The surface this binder covers, on an ArsR-family DNA-binding transcriptional regulator from Aeromonadales, runs from a helical face onto neighbouring strands. Small nonpolar patches lie there among lysines and arginines. Nobody has measured binding here: the structures and outcomes all come from prediction.

Target: MSENAIDLTPEEIDAIKSQMIASDDALVMSEFFKALSDPTRLNMVHALLLHKWLCVSDIASLVELSKSAVSHQLAYMRINKLVRVKREGRKVFYALNDSHVESVFALALSHIKE

Starting binder: QPEEFTADDAIDIIEDLAEAFKDDPKFKAEAKKAIKRIKTSDLDEDELIDIVFELADEWAEKQ

Folding the sequences together gives this model.
Amino acid sequence: MSENAIDLTPEEIDAIKSQMIASDDALVMSEFFKALSDPTRLNMVHALLLHKWLCVSDIASLVELSKSAVSHQLAYMRINKLVRVKREGRKVFYALNDSHVESVFALALSHIKE
Amino acid sequence: QPEEFTADDAIDIIEDLAEAFKDDPKFKAEAKKAIKRIKTSDLDEDELIDIVFELADEWAEKQ
């Protein structure tokens, strides 16, 4: 009876408001999730999680797309900071941008599999 | 397109990226420079991929 949920007081509302995400941060975060919200890009993220530093040809083989389609997605993913790159000789290799991208994907995958 | 990655493939990607970021005239200008490089040079697949990535990487770092 006395432990039932009750409406927040004005003071509790103000306290929560002071900790809420800023609107600029919410926008940036929204674009990050938008960049991940595509099955093709999710397949590519998974490939890069399973093996760090893949070239375009290997990614294309793994996700069964043309090099042109993969290159387009990688350029888009780089602009949105989902991937990073290194050059080894004449070839360009890709990895997930950082451990946060890895963790978000792994957690989402774990969630959908229970 | 065929299995091989061509100059036309690279140009198509750059044009699509520039259209997506059309509100940024600097972005568009860099895309035009990259396309001109591709059209005026005899580049192999690795060089073409490198140009596309170099453009994307430069834009990512300017944000």

Each step makes replacements in the best design so far and is compared with it. Replaced residues always belong to the binder, and the residues they touch belong to the target.

Q: The binder's I13, in helix 1, rests on the target's S71 and H72. In helix 3, I49 touches V56, and A60 touches R78 and I79. Does predicted binding rise after I13V+I49E+A60L?

A: No, it falls, and no reliable pose emerges. A charge facing nonpolar V56 may be costly, but the three effects cannot be separated.

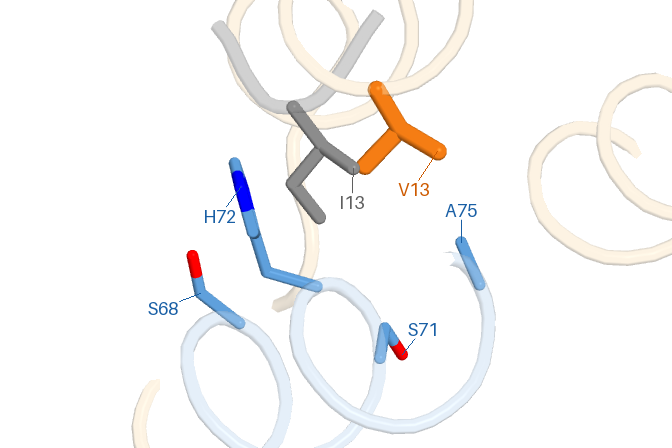
I13V near the target's S71 and H72, with the old side chain gray, the new one orange and target residues blue. In every panel, a dashed line is a polar contact in that particular model; some don't hold up in repeat predictions, and the text doesn't count them.

Q: In helix 1, L17 lies against A75 and F21 against I79, while loop residue D44 pairs with R90. Any predicted binding penalty from L17A+F21S+D44E?

A: Yes, a large one, and the binder's placement becomes uncertain. Shrinking two hydrophobic side chains plausibly weakens both the interface and the binder's core.

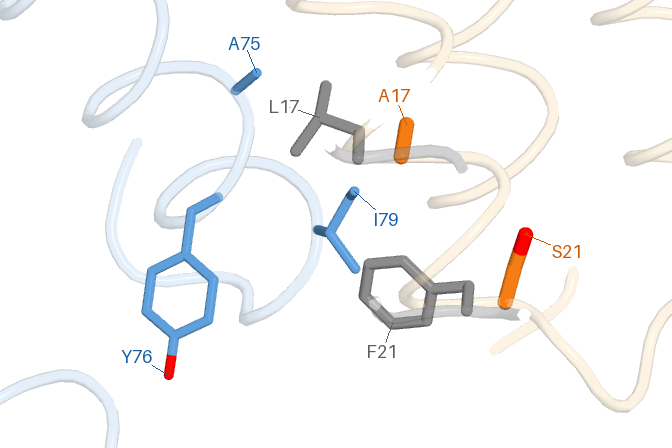
L17A and F21S beside the target's A75, Y76 and I79.

Q: D50, in helix 3, forms a salt bridge with R87 and touches V92. Can you tell me whether D50G improves or worsens predicted binding?

A: It improves it greatly, and we keep G50. Glycine only grazes those strand residues, and the binder's F53 leaves R78. Lost contacts do not explain a gain; perhaps the aspartate crowded the strands or was costly to strip of water.

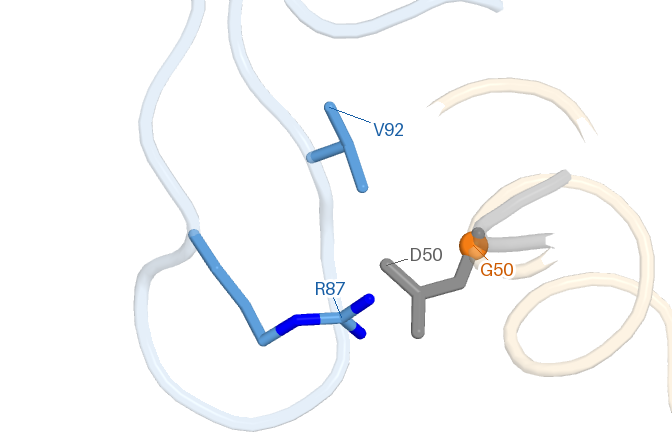
D50G with the target's R87 and V92.

Q: Along helix 3, F53 now sits on V85 and V92, A60 touches R78, and E61 pairs with that arginine. Does modelled binding rise with F53Y+A60G+E61Q?

A: No, it drops. Tyrosine keeps both valines, but G60 and Q61 hardly reach R78. Losing packing and charge pairing there may outweigh a new backbone hydrogen bond from the binder's Q63 to K81.

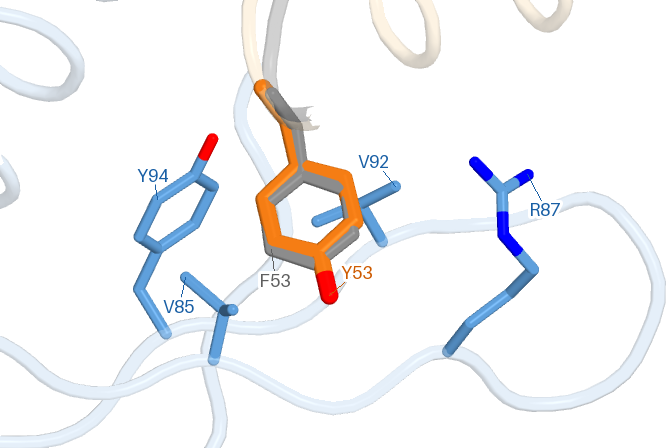
F53Y among the target's V85, R87, V92 and Y94.

Q: P2, in the opening loop, touches K67, G50 skims R87 and V92, and F53 covers the valines. Is a penalty expected from P2A+G50N+F53E?

A: Yes, predicted binding weakens. N50 hydrogen-bonds to R87, and E53 pairs with R78 and hydrogen-bonds to Y94. However, A2 has no steady partner, and the binder's F5, A56 and A60 lose some packing. The polar gains apparently fail to repay those losses.

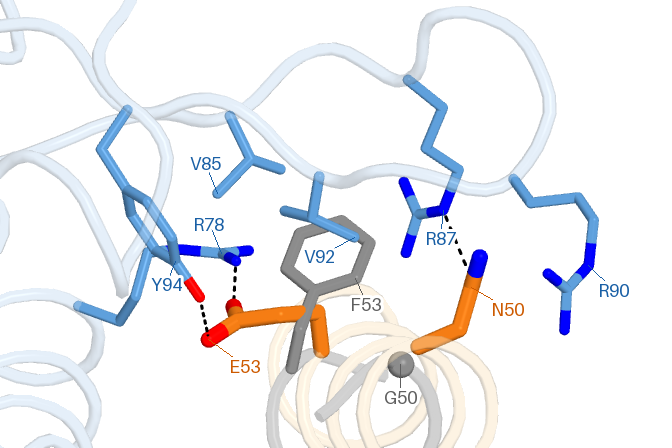
F53E and G50N with the target's R78, R87, V92 and Y94.

Q: In the opening loop, E3 touches S66 and F5 spans K67, S68 and S71. A56, in helix 3, nestles among A75, R78 and I79. Does E3Y+F5L+A56E help or hurt predicted binding?

A: It hurts badly, leaving no dependable pose. Glutamate may not fit the alanine's snug site, though it is never tested alone.

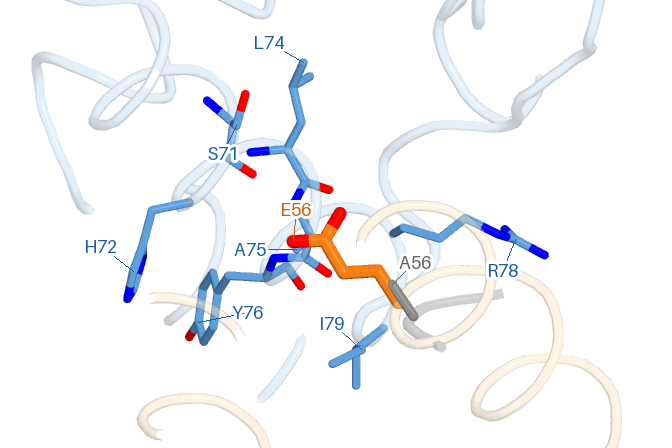
A56E, laid onto the earlier design's pose, near the target's A75, R78 and I79.

Q: D46, early in helix 3, lies against R90 and forms a salt bridge with K91. Does computed binding rise after D46G?

A: No, it falls sharply. Glycine merely brushes R90, and the bridge is gone. This acid probably anchors the helix to a basic patch, and glycine may also loosen the helix itself.

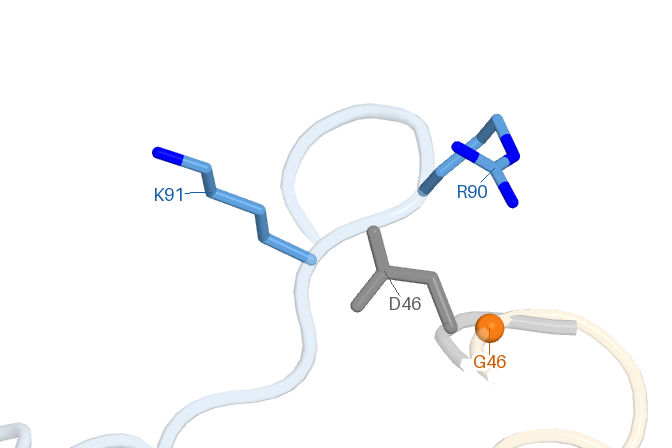
D46G beside the target's R90 and K91.

Q: F53 rests on the strand residues V85 and V92. Any predicted penalty from F53L alone?

A: Yes, there is one. Leucine touches the same valines, so the contacts do not explain it. Its shorter, branched side chain may fill the space less well.

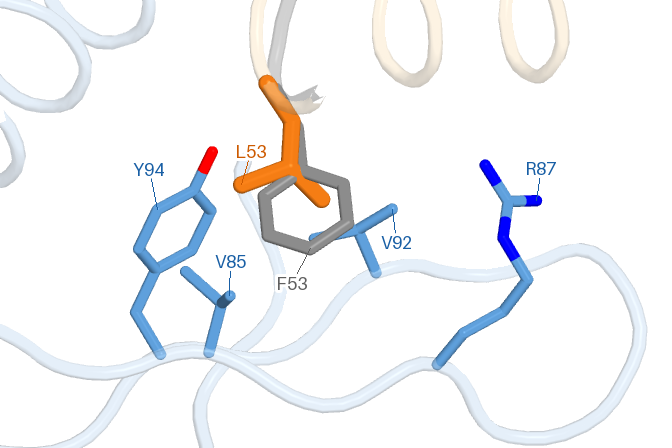
F53L facing the target's V85, V92 and Y94.

Q: F5 spans K67, S68 and S71, L17 touches A75 and I79, and E45, in helix 3, pairs with K67. Can you tell whether F5L+L17I+E45D improves or worsens modelled binding?

A: Neither; it looks about neutral, and we do not adopt it. L5 gives up S71, but I17 and D45 keep their partners, presumably because their chemistry is preserved.

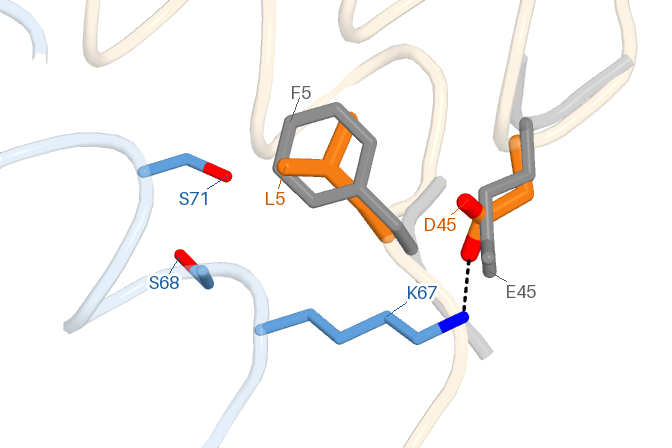
F5L and E45D with the target's K67, S68 and S71.

Q: P2 touches K67, E3 touches S66, and A60 sits against R78. Does predicted binding rise after P2M+E3K+A60L?

A: No, it falls steeply. M2 and K3 scarcely meet the target. L60 reaches R78, I79 and K81, but the binder's A56 loses A75 and R78, and its D16 stops packing against H72. Leucine may prop the helix away, and K3 may be repelled by K67.

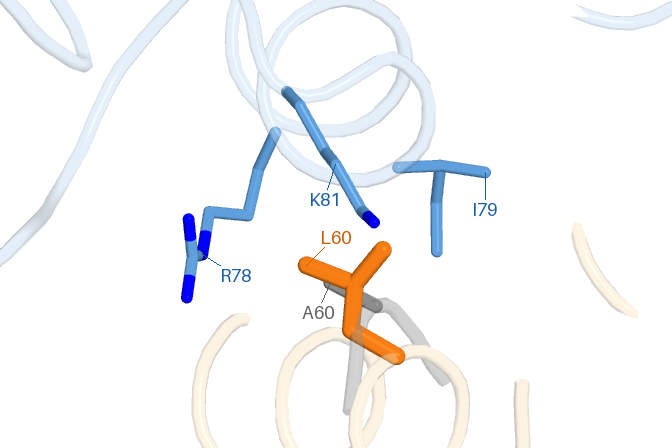
A60L beside the target's R78, I79 and K81.

Q: E3 meets S66, L17 lies on A75 and I79, and D44 pairs with R90. Is there a computed penalty for E3Y+L17A+D44P?

A: Yes, a heavy one, with no trustworthy pose. Reduced packing at 17 and the missing charge at 44 are both suspects, as is the tyrosine.

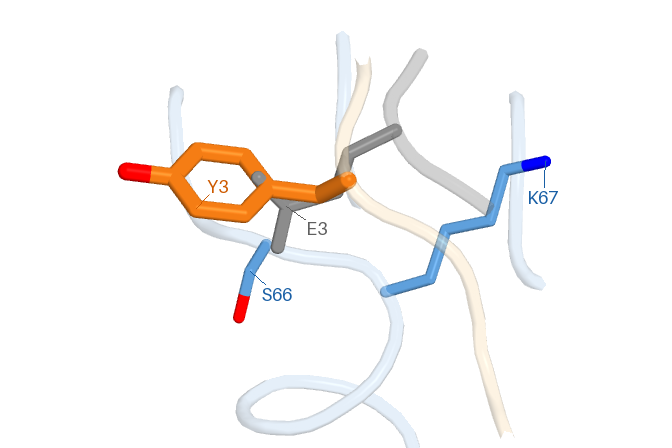
E3Y near the target's S66 and K67.

Q: D9, in helix 1, lies against S68. Does D9R improve or worsen predicted binding?

A: It worsens it. Arginine hydrogen-bonds to S68, and the binder's I13 now reaches that serine too. Further along, D16 loses its hydrogen bond to H72 and L17 leaves I79, suggesting that the long, positive side chain shifts the helix.

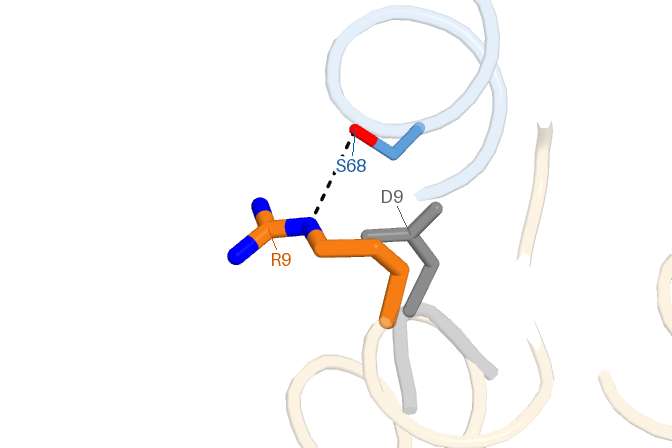
D9R with the target's S68.

Q: I13 touches S71 and H72, L17 touches A75 and I79, and F53 touches V85 and V92. Does modelled binding rise with I13A+L17T+F53M?

A: Yes, it rises, and all three are carried forward. M53 keeps the valines and adds L74, A75, R78 and Y94. A13 touches H72 and hydrogen-bonds to it through the backbone. T17 retains only I79, where the binder's A20 takes over from F21. Flexible methionine may suit the space between the target's helix and strands, but the credit belongs to the set.

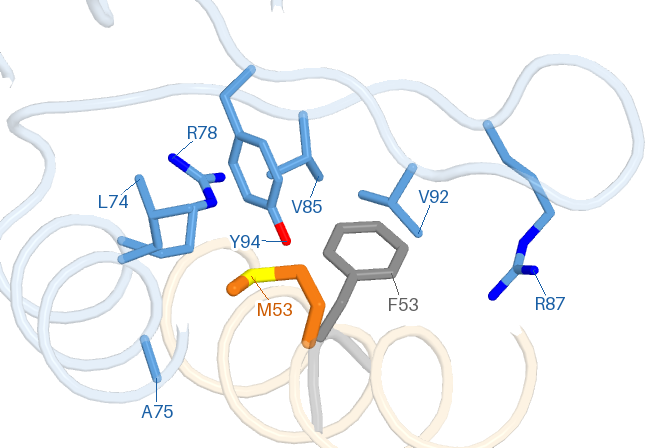
F53M among the target's L74, A75, R78, V85, V92 and Y94.

Q: F5 still spans K67, S68 and S71. In helix 1, D16 hydrogen-bonds to H72 and T17 touches I79. Any predicted penalty from F5M+D16S+T17L?

A: None; the prediction shows a bonus, and we keep all three. M5 holds S68 and S71, and S16 preserves the bond to H72. The restored L17 covers H72, A75 and Y76, while the binder's F21 settles on Y76 and I79, displacing A20. Its E3 also gains a backbone-to-backbone hydrogen bond with K67. Together these may outweigh the hydrogen bonds lost by its D9 and A13.

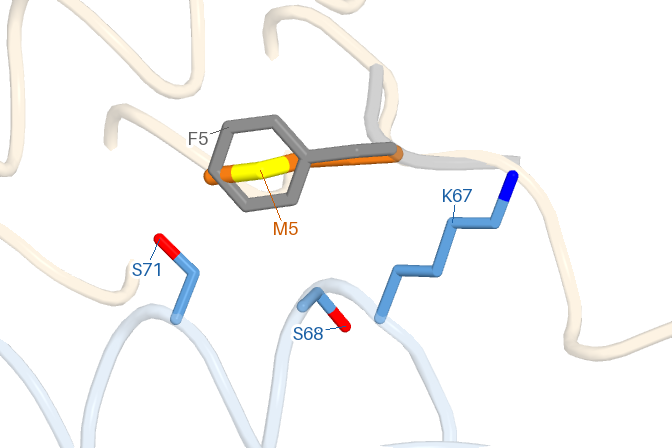
F5M beside the target's K67, S68 and S71.

Q: I49, in helix 3, rests on V56. Can you tell me whether I49F improves or worsens computed binding?

A: It worsens it greatly, and the pose becomes unreliable. The ring is probably too bulky for this site, so being hydrophobic seems not to be enough.

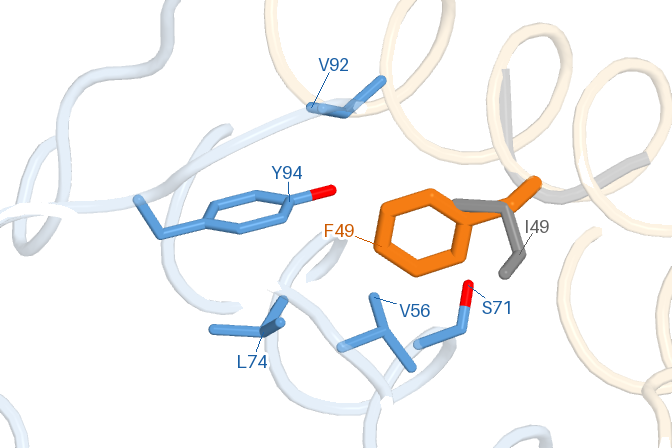
I49F, laid onto the earlier design's pose, near the target's V56, L74 and V92.

Q: A60 sits against R78 near the end of helix 3. Does predicted binding rise with A60L on its own?

A: No, it falls a long way. Leucine adds I79 and K81, and the binder's W59 gains I79. Yet its M53 loses V92, D57 loses V85, and E61 loses the salt bridge with R78. The extra bulk likely levers the helix off the strands.

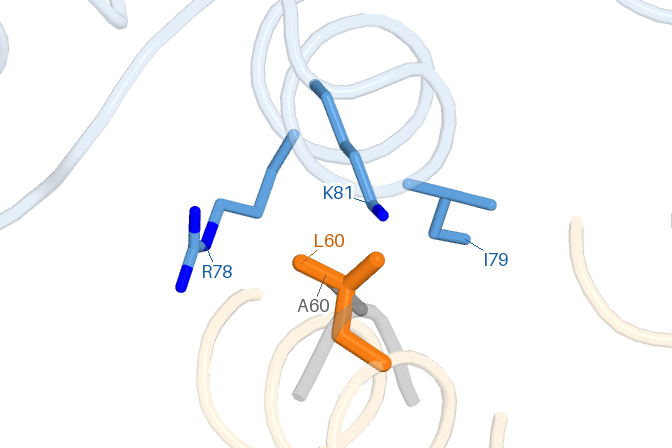
A60L with the target's R78, I79 and K81.

Q: D57, in helix 3, pairs with R78 and touches V85. Any modelled penalty from D57E?

A: Yes, a penalty. Glutamate touches R78 without the salt bridge and leaves V85. The binder's W59 and A60 gain I79, but M53 loses V92. The charge is unchanged, so the added length probably spoils the geometry.

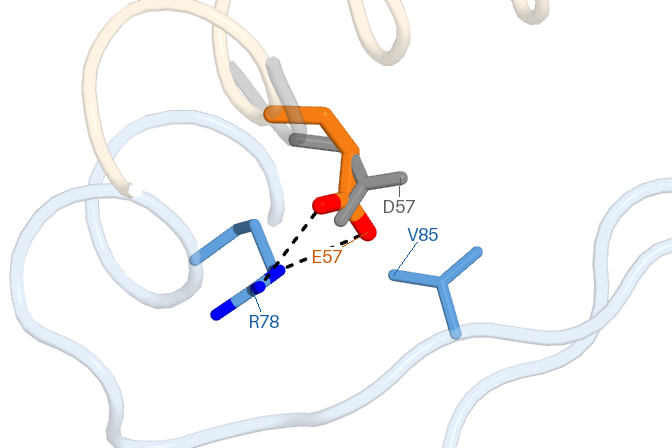
D57E beside the target's R78 and V85.

The best design overall carries F5M+I13A+D16S+G50 and M53, the last two from D50G and F53M, with leucine back at 17. Its modelled interface is confident, and it is predicted to bind far better than the start.

Final binder: QPEEMTADDAIDAIESLAEAFKDDPKFKAEAKKAIKRIKTSDLDEDELIGIVMELADEWAEKQ

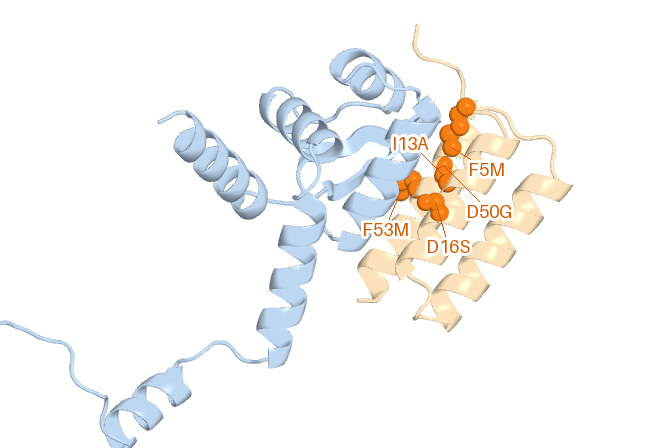
The whole final complex, with the target pale blue, the binder pale orange and side chains that differ from the start as orange spheres.

So what does this target want? The predictions favor hydrophobic side chains of the right size: the binder's L17 and F21 along the target's H72, A75, Y76 and I79, I49 on V56, and M53 over V85, V92 and Y94. They favor little bulk at close approaches, with glycine at 50 and alanine at 56 and 60. The binder's M5, A13 and S16 fit along the target's S68, S71 and H72, though, like M53, they succeed only as parts of sets.

Around these, the predictions favor acids facing the target's basic residues: D44 with R90, E45 with K67, D46 with K91, and D57 and E61 with R78. They argue against phenylalanine at 49, leucine at 53 or 60, arginine at 9, glycine at 46 and glutamate at 57. Even a salt bridge may not be worth keeping, as position 50 suggests, so judge each contact by how the rest of the binder sits.